Swapping side chains in an antibody Fv against a bacterial response regulator domain

The binder covers a patch of loops and neighbouring helices on a bacterial response regulatory domain-containing protein. This surface is rich in aspartate and glutamate, and it includes a loop in which an arginine sits among hydrophobic residues. All structures and binding outcomes here are computed predictions, with no measurements behind them.

Target sequence: MKSILIVEDDSFLSDMYQTKFLSAGYDVRVADDGEQCLQALKDGFRPDVMLLDVVMPRMDGIELLAAVKKDDNFKNIPVILLTNLGQESDIKRGMEMGAVDYLVKAHFTPSEVARKVEEIMKTRG

Starting Fv: VH: QVQLQQSGAELMNPGASVKISCKSTGYTSIFYKVEWVKQRPGHGLEWMGEILPYVELVNHNEKFKGKAIFTADASSNTAYMELSSLTSEDSAVYYCARNAKKRKEYKRYWGQGTLVTVSA VL: DVLMTQTPLSLPVSLGDQASISCRSSQTFLGYKAKIALEWYLQKPGQSPKLLIYKASNRVSGVPDRVSGSGSGTDFTLKISRVEAEDLGVYYCFQTLGSLRTFGGGTKLEIK

The predicted pose of the binder on its target:
Amino acid sequence: MKSILIVEDDSFLSDMYQTKFLSAGYDVRVADDGEQCLQALKDGFRPDVMLLDVVMPRMDGIELLAAVKKDDNFKNIPVILLTNLGQESDIKRGMEMGAVDYLVKAHFTPSEVARKVEEIMKTRG
Amino acid sequence: QVQLQQSGAELMNPGASVKISCKSTGYTSIFYKVEWVKQRPGHGLEWMGEILPYVELVNHNEKFKGKAIFTADASSNTAYMELSSLTSEDSAVYYCARNAKKRKEYKRYWGQGTLVTVSA
Amino acid sequence: DVLMTQTPLSLPVSLGDQASISCRSSQTFLGYKAKIALEWYLQKPGQSPKLLIYKASNRVSGVPDRVSGSGSGTDFTLKISRVEAEDLGVYYCFQTLGSLRTFGGGTKLEIK
């Protein structure tokens, strides 16, 4: 069973992603902010992939990515960014910081996001 | 219960530097940001910047870049702000703030404020 | 770099009046996230600010029902349906989305 940590502060959107990934057979953990995310990792949850929403209040997905990649215990966790249209500079910076891919939310339904995550994880092995 | 205790009031000469502390107690997470806010007498609130102590990740309001330096000591749960090259424009109350989210609700904690007075 | 413009700067009222404070951002955030960045604070003389509203419309525990927030996109409003003495002070909107955080200029709610 693969595991995913979804970081999304909008409960409506996070509920939709959770439903789709549970249906796809994942062990799913949701964090609704960066602090919750870091605490879950520190408490021993080791996801096979993280799905990080870029646009969040107080600690955005790029800042969270930087924190994860700076910690030797977490830096190898694959991170996929969820972005909005018009976020090209954030995408570039996130990819340079070690995100493995990104998905523009306007282009995909939650079901399509789950499928794209599966595709990305297959190419990594 | 979470409390933020700031260092005491400072009376400073122009051109000097001052370092203000903000100690957090009653909260066990090390993954919180500490934000700094300036308020001159009779004026509104200005966000100065923030630090995530866990990895010392800093964001500045451009206005305060070069004026304020944010640091932290995670082992003591204390964040610091150093103001340099003080002028009368730096005379203000300085607050630290942080958020905490418990299962039931979103909370925001503020220090009591540190008055910095820069004399002529 | 998001600018937050509050109006009015001063709002004199009688107790029992309805009060309405406006906050406009210089940027629009699209999609479900339009509301998530906006907070409202009340500061009383000699005190630290207190958070009243987060995510544009969610009241913090202990904030009375007469205080409500609304809005999306660029335009946000705080309303007090029946002003009481404890509501007096300076109100600030605050934007937390993106890399910068920005306070509005403040609105002083005071007795006529």

Binder residues carry H: for the heavy chain or L: for the light chain, and target residues have no prefix. Numbering is sequential along each chain, rather than by an antibody scheme. Each design is made from, and compared with, the parent sequence, meaning the best one so far.

In the starting model, the heavy chain lies against the helical residues around E35 and E63, while the light chain's CDR-L1 loop reaches the acidic cluster of E8, D9 and D53. The chains meet over the loop from V55 to M59.

Design 1. As for L:I36K, the binder is predicted to end up binding far worse. In the parent sequence, this CDR-L1 isoleucine rests against M56 and P57, a natural match of nonpolar surfaces. With lysine there, the binder cannot be placed reliably on the target, so there are no new contacts to inspect. A likely cost is bringing a charge into a spot that is hydrophobic in this pose. The swap is dropped.

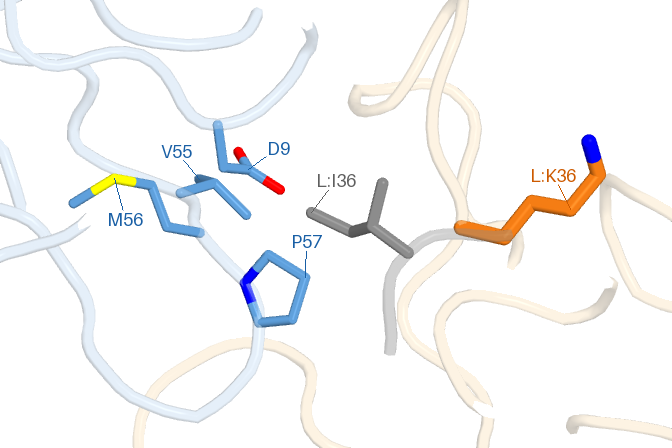
L:I36K is shown with D9, V55, M56 and P57, with the old side chain in gray, the new one in orange and target residues in blue. Throughout, dashed lines are the polar contacts of just the one model drawn; the discussion ignores those that don't recur across predictions.

Design 2. With H:R108Q in place, the modelled binder plausibly binds the target about the same. The CDR-H3 arginine lies close to R58, positive charge beside positive charge, whereas the neutral glutamine only grazes it. Removing a repulsion sounds useful, but nearby acidic residues of the binder may already offset it. The parent sequence stays.

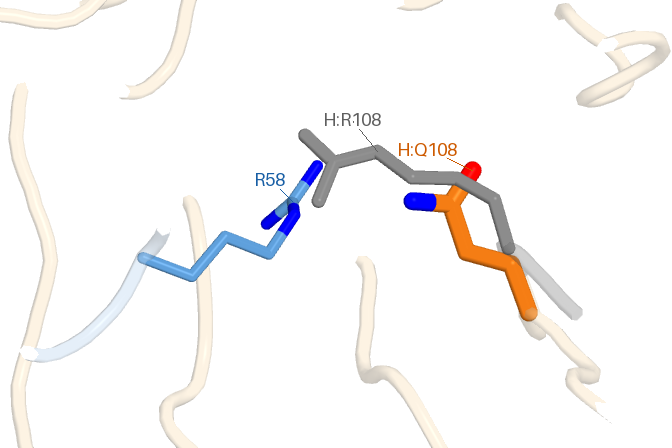
H:R108Q is shown beside target R58.

Design 3. Here's the takeaway for H:F31M/H:Y106I: predicted binding deteriorates. In CDR-H1, H:F31 spreads its ring across E35, L38, Q39 and K42. Methionine keeps L38 but otherwise turns to M59 and A67. In CDR-H3, H:Y106 brushes R58, while isoleucine makes no lasting contact. Elsewhere, H:Y54 gains packing against A67 and K70, and H:V55 against A66, but the hydrogen bond from H:Y54 to D71 and the salt bridge from L:R101 to E63 disappear. The new packing seems not to repay these losses, though neither swap can be blamed alone. Both are dropped.

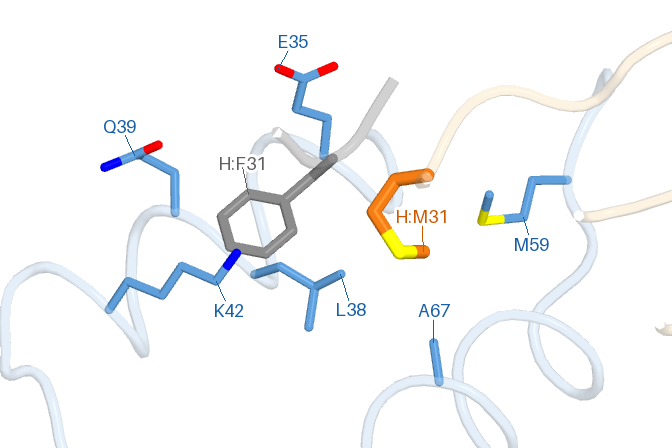
H:F31M is shown with target E35, L38, Q39, K42, M59 and A67.

Design 4. As for H:S29G/H:L57E, the binder comes out far worse in predicted binding. In the parent sequence, H:S29 in CDR-H1 hydrogen-bonds to target E35, and H:L57 in CDR-H2 leans against E63. The new design yields no dependable bound structure. Glycine removes the bonding hydroxyl and can loosen a loop, while glutamate would set a negative charge beside E63. Either or both could be responsible, and neither is kept.

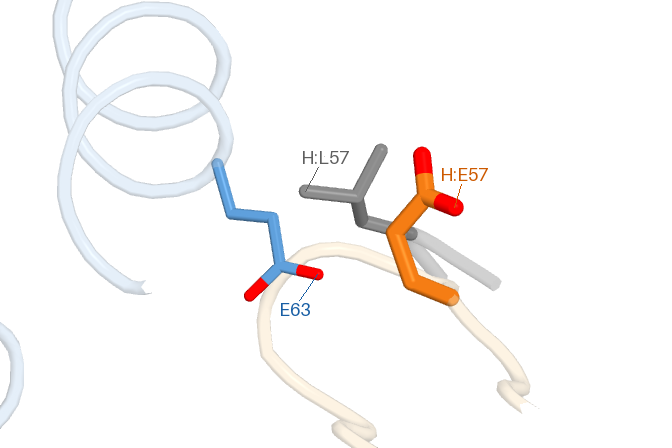
H:L57E is shown beside target E63.

Design 5. With H:Y106F in place, the binder is expected to bind about as well as before. This CDR-H3 swap removes only a hydroxyl, and both rings make just glancing contact with R58. The hydroxyl therefore appears to add little at the interface. The parent sequence keeps its tyrosine.

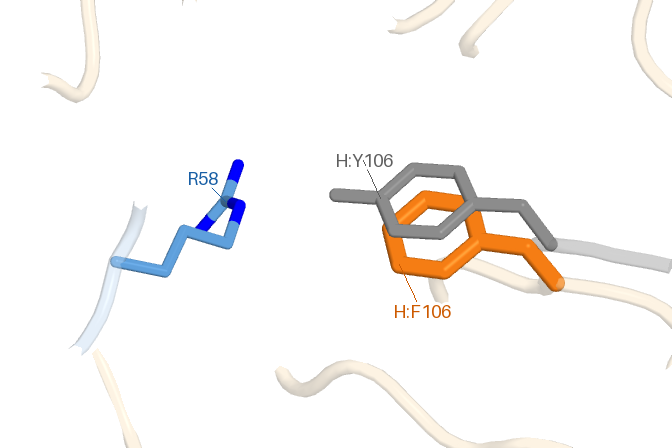
H:Y106F is shown beside target R58.

Design 6. The takeaway for L:Y32R is that computed binding holds steady. The CDR-L1 tyrosine lies against L13, whereas arginine lies along D10 and forms a salt bridge with it. The design trades a hydrophobic contact for a charged one, apparently of similar worth, perhaps because charged groups must give up water to pair. The swap is not carried forward.

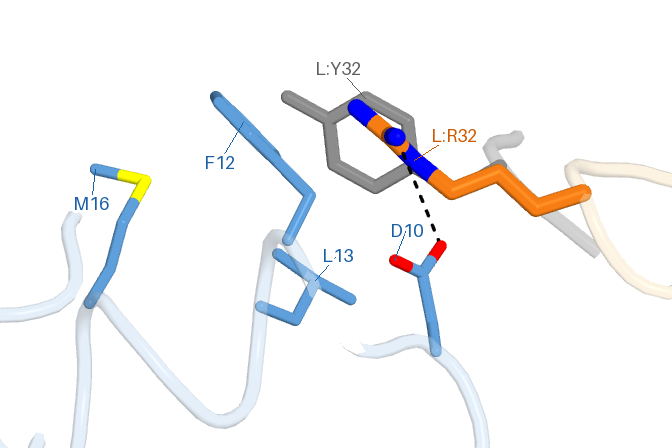
L:Y32R is shown with target D10, F12, L13 and M16.

Design 7. As for L:F29Y, the binder ends up binding better in the prediction. Neither phenylalanine nor tyrosine at this CDR-L1 position touches the target consistently, so direct contacts do not explain the gain. The added hydroxyl might alter how the loop sits, but that is conjecture. This design becomes the parent sequence.

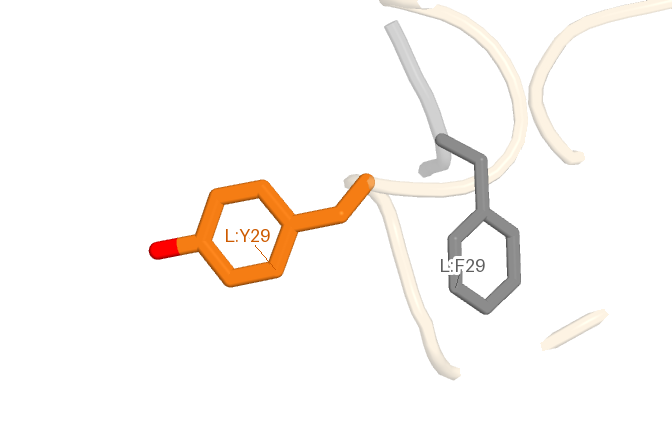
L:F29Y is shown with the old binder laid onto the new pose and no target residue close enough to draw.

Design 8. With H:E105K/L:K35N in place, the model suggests that binding is plausibly unchanged. One swap reverses a charge in CDR-H3, and the other removes a charge in CDR-L1. Neither position holds a contact with the target before or after, which may be why the acidic surface seems indifferent to the pair. Both are set aside.

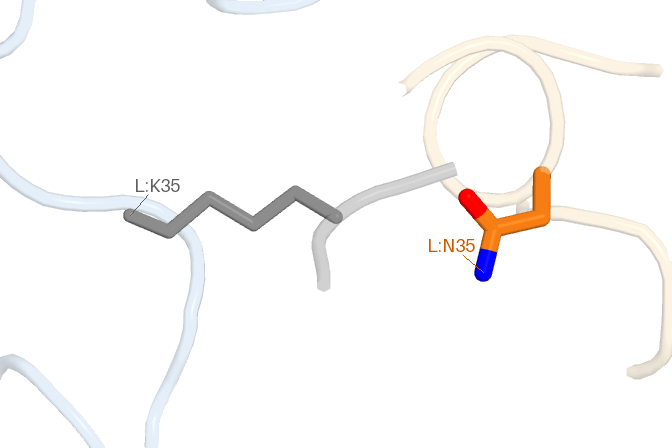
L:K35N is shown with the old binder overlaid on the new pose and no target residue within drawing distance.

Design 9. Here's the takeaway for H:N99L: predicted binding deteriorates sharply. This CDR-H3 asparagine only skims R58 in the parent sequence, yet with leucine no trustworthy pose emerges. So faint a contact does not account for the loss. One possibility is that a branched, nonpolar side chain disturbs the polar surroundings of R58, where the chains meet. Asparagine stays.

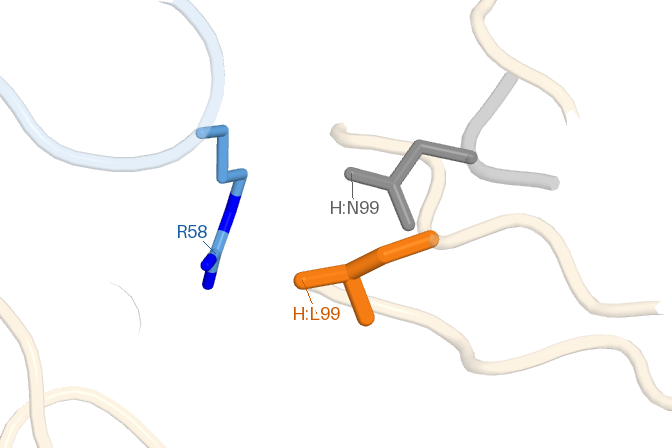
H:N99L is shown beside target R58.

Design 10. As for H:E35R, the binder is computed to bind far worse. The CDR-H1 glutamate forms a salt bridge with R58, as does L:E39 from the other chain. With arginine in its place, the complex has no reliable modelled arrangement. The probable reason is that an attraction becomes a repulsion, with a longer side chain also crowding R58. The swap is discarded.

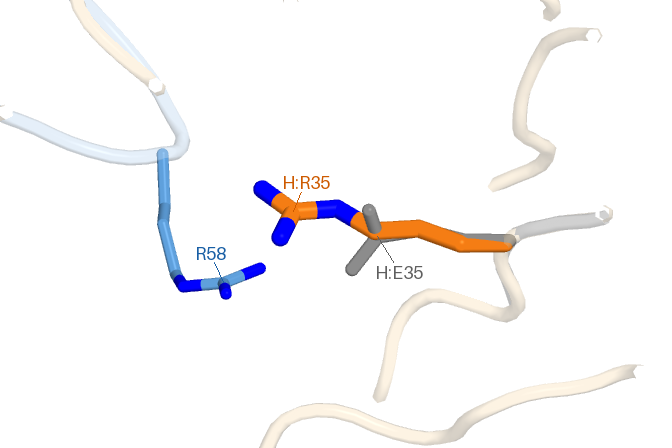
H:E35R is shown beside target R58, with the variant laid onto the earlier design's pose.

Design 11. With L:K35N alone in place, the binder is predicted to bind much as before. Neither lysine nor asparagine engages the target in a sustained way. Separating this CDR-L1 swap from its partner in design 8 suggests that the earlier result hides no large opposing effects. The parent sequence still carries only L:F29Y.

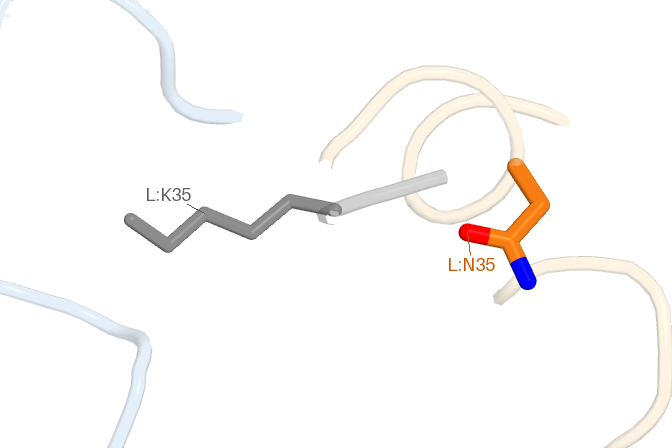
L:K35N is shown with the old binder placed on the new pose and no target residue near enough to appear.

Design 12. The takeaway for L:I36K, now made alongside the inherited L:F29Y, is that predicted binding improves. In this parent sequence, the isoleucine no longer rests against M56 and P57 and has no persistent target contact. Lysine reaches out to donate a hydrogen bond to the backbone of D9, in an acidic loop that suits its charge. The same swap fares far worse in design 1, and L:F29Y is the only sequence difference between the two. The tyrosine may reposition CDR-L1 so that lysine finds a polar partner with no packing to sacrifice. The new parent sequence carries both swaps.

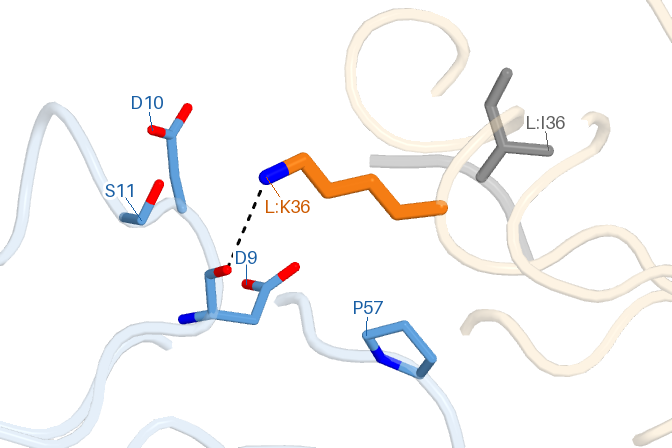
L:I36K is shown with target D9, D10, S11 and P57.

Design 13. As for L:K33Y, the binder ends up with far worse modelled binding. This CDR-L1 lysine forms salt bridges with E8, D9 and D53, lies against V55 and hydrogen-bonds to its backbone. Tyrosine still touches V55, adds packing and a hydrogen bond at N84, and removes the like-charge encounter with K105. However, the salt bridges vanish, as do the hydrogen bond that L:Y32 makes to N84 in the parent sequence and the contact of H:L57 with E63. A neutral ring seems a poor substitute for a positive charge among clustered carboxylates. Lysine stays.

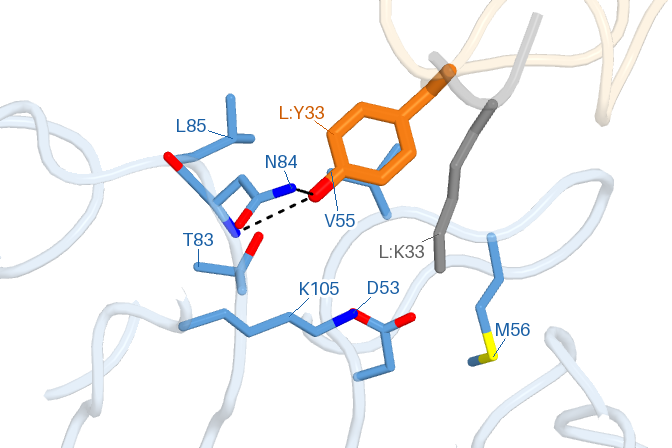
L:K33Y is shown with target residues including D53, V55, N84 and K105.

Design 14. With H:Y54E in place, the binder is expected to bind the target far worse. The CDR-H2 tyrosine nestles against L38, A67 and D71 and hydrogen-bonds to D71. Glutamate gives up these contacts and puts its negative charge near that aspartate. H:F31 also loses touch with target E35, and H:V55 with K70, although H:S29 gains a hydrogen bond to Q39. Repulsion and lost packing probably act together. The parent sequence is unchanged.

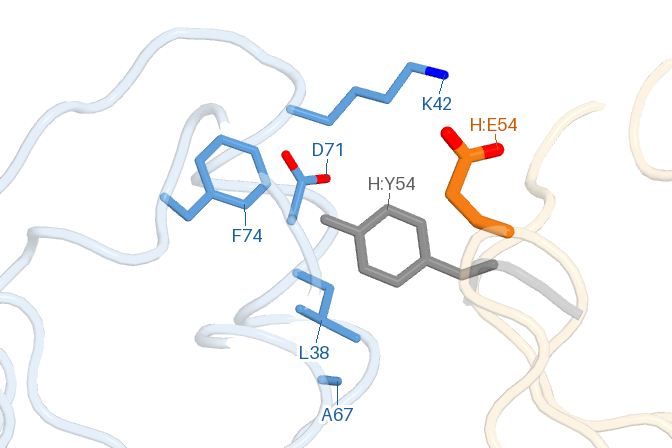
H:Y54E is shown with target L38, K42, A67, D71 and F74.

Design 15. Here's the takeaway for H:Y32V/H:Y54H: computed binding improves. In CDR-H1, valine maintains the tyrosine's contact with target E35 using a smaller side chain. At H:54, histidine keeps the packing against A67 and D71 and the hydrogen bond to D71, while exchanging L38 for F74. Unlike glutamate, it preserves both a flat ring and a hydrogen-bond donor, which may be why it fits. Neither swap is tested alone, so the gain belongs to the pair, and both are kept.

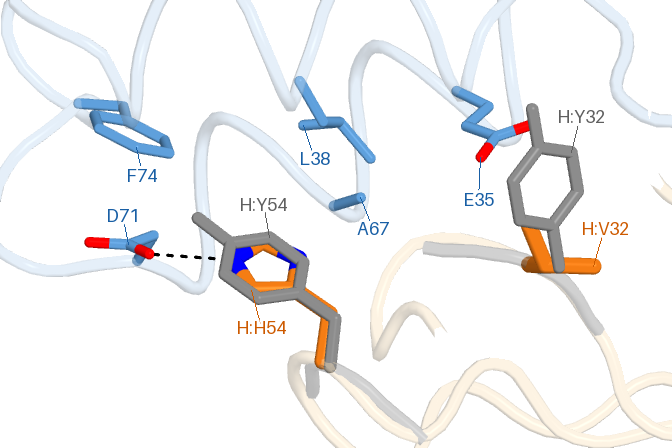
H:Y32V/H:Y54H is shown with target E35, L38, A67, D71 and F74.

The best design overall is design 15, which carries H:Y32V/H:Y54H/L:F29Y/L:I36K. It is predicted to bind far better than the starting Fv, and its interface is modelled with confidence. In this complex, L:K36 forms a salt bridge with D10.

Final Fv: VH: QVQLQQSGAELMNPGASVKISCKSTGYTSIFVKVEWVKQRPGHGLEWMGEILPHVELVNHNEKFKGKAIFTADASSNTAYMELSSLTSEDSAVYYCARNAKKRKEYKRYWGQGTLVTVSA VL: DVLMTQTPLSLPVSLGDQASISCRSSQTYLGYKAKKALEWYLQKPGQSPKLLIYKASNRVSGVPDRVSGSGSGTDFTLKISRVEAEDLGVYYCFQTLGSLRTFGGGTKLEIK

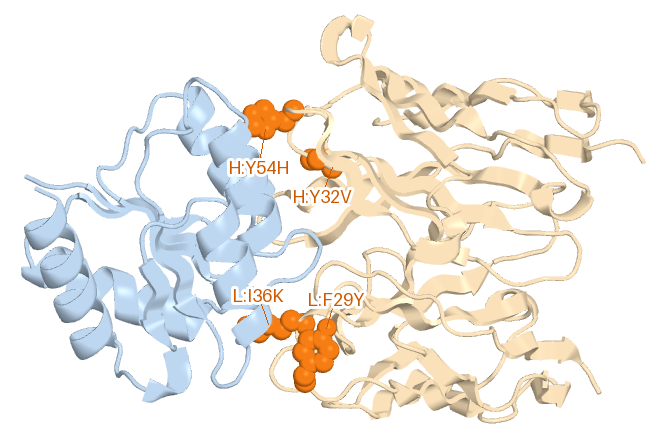
The whole final complex is shown with the target in pale blue, the binder in pale orange and the side chains that differ from the start as orange spheres.

What does this target want from a binder? The predictions favor matching charge locally. Around R58, that means the acids H:E35 and L:E39, with a small polar residue at H:99. The acidic areas take positive side chains: L:K33 at E8, D9 and D53, H:K101 at D32 and D33, and H:K33 and L:R101 at E63. Lysine at L:36 extends this pattern to D10, but is favored only in the company of L:Y29.

On the helices, the favored designs have an aromatic ring at H:31, a hydrophobic residue at H:57, and a ring at H:54 that can hydrogen-bond to D71, with histidine plus H:V32 the best combination tried. The predictions argue against a positive charge at H:35, leucine at H:99, a neutral ring at L:33, and an acid facing D71 or, less certainly, E63. They also caution against judging a swap apart from its parent sequence, since a change elsewhere in the same loop can reverse its effect.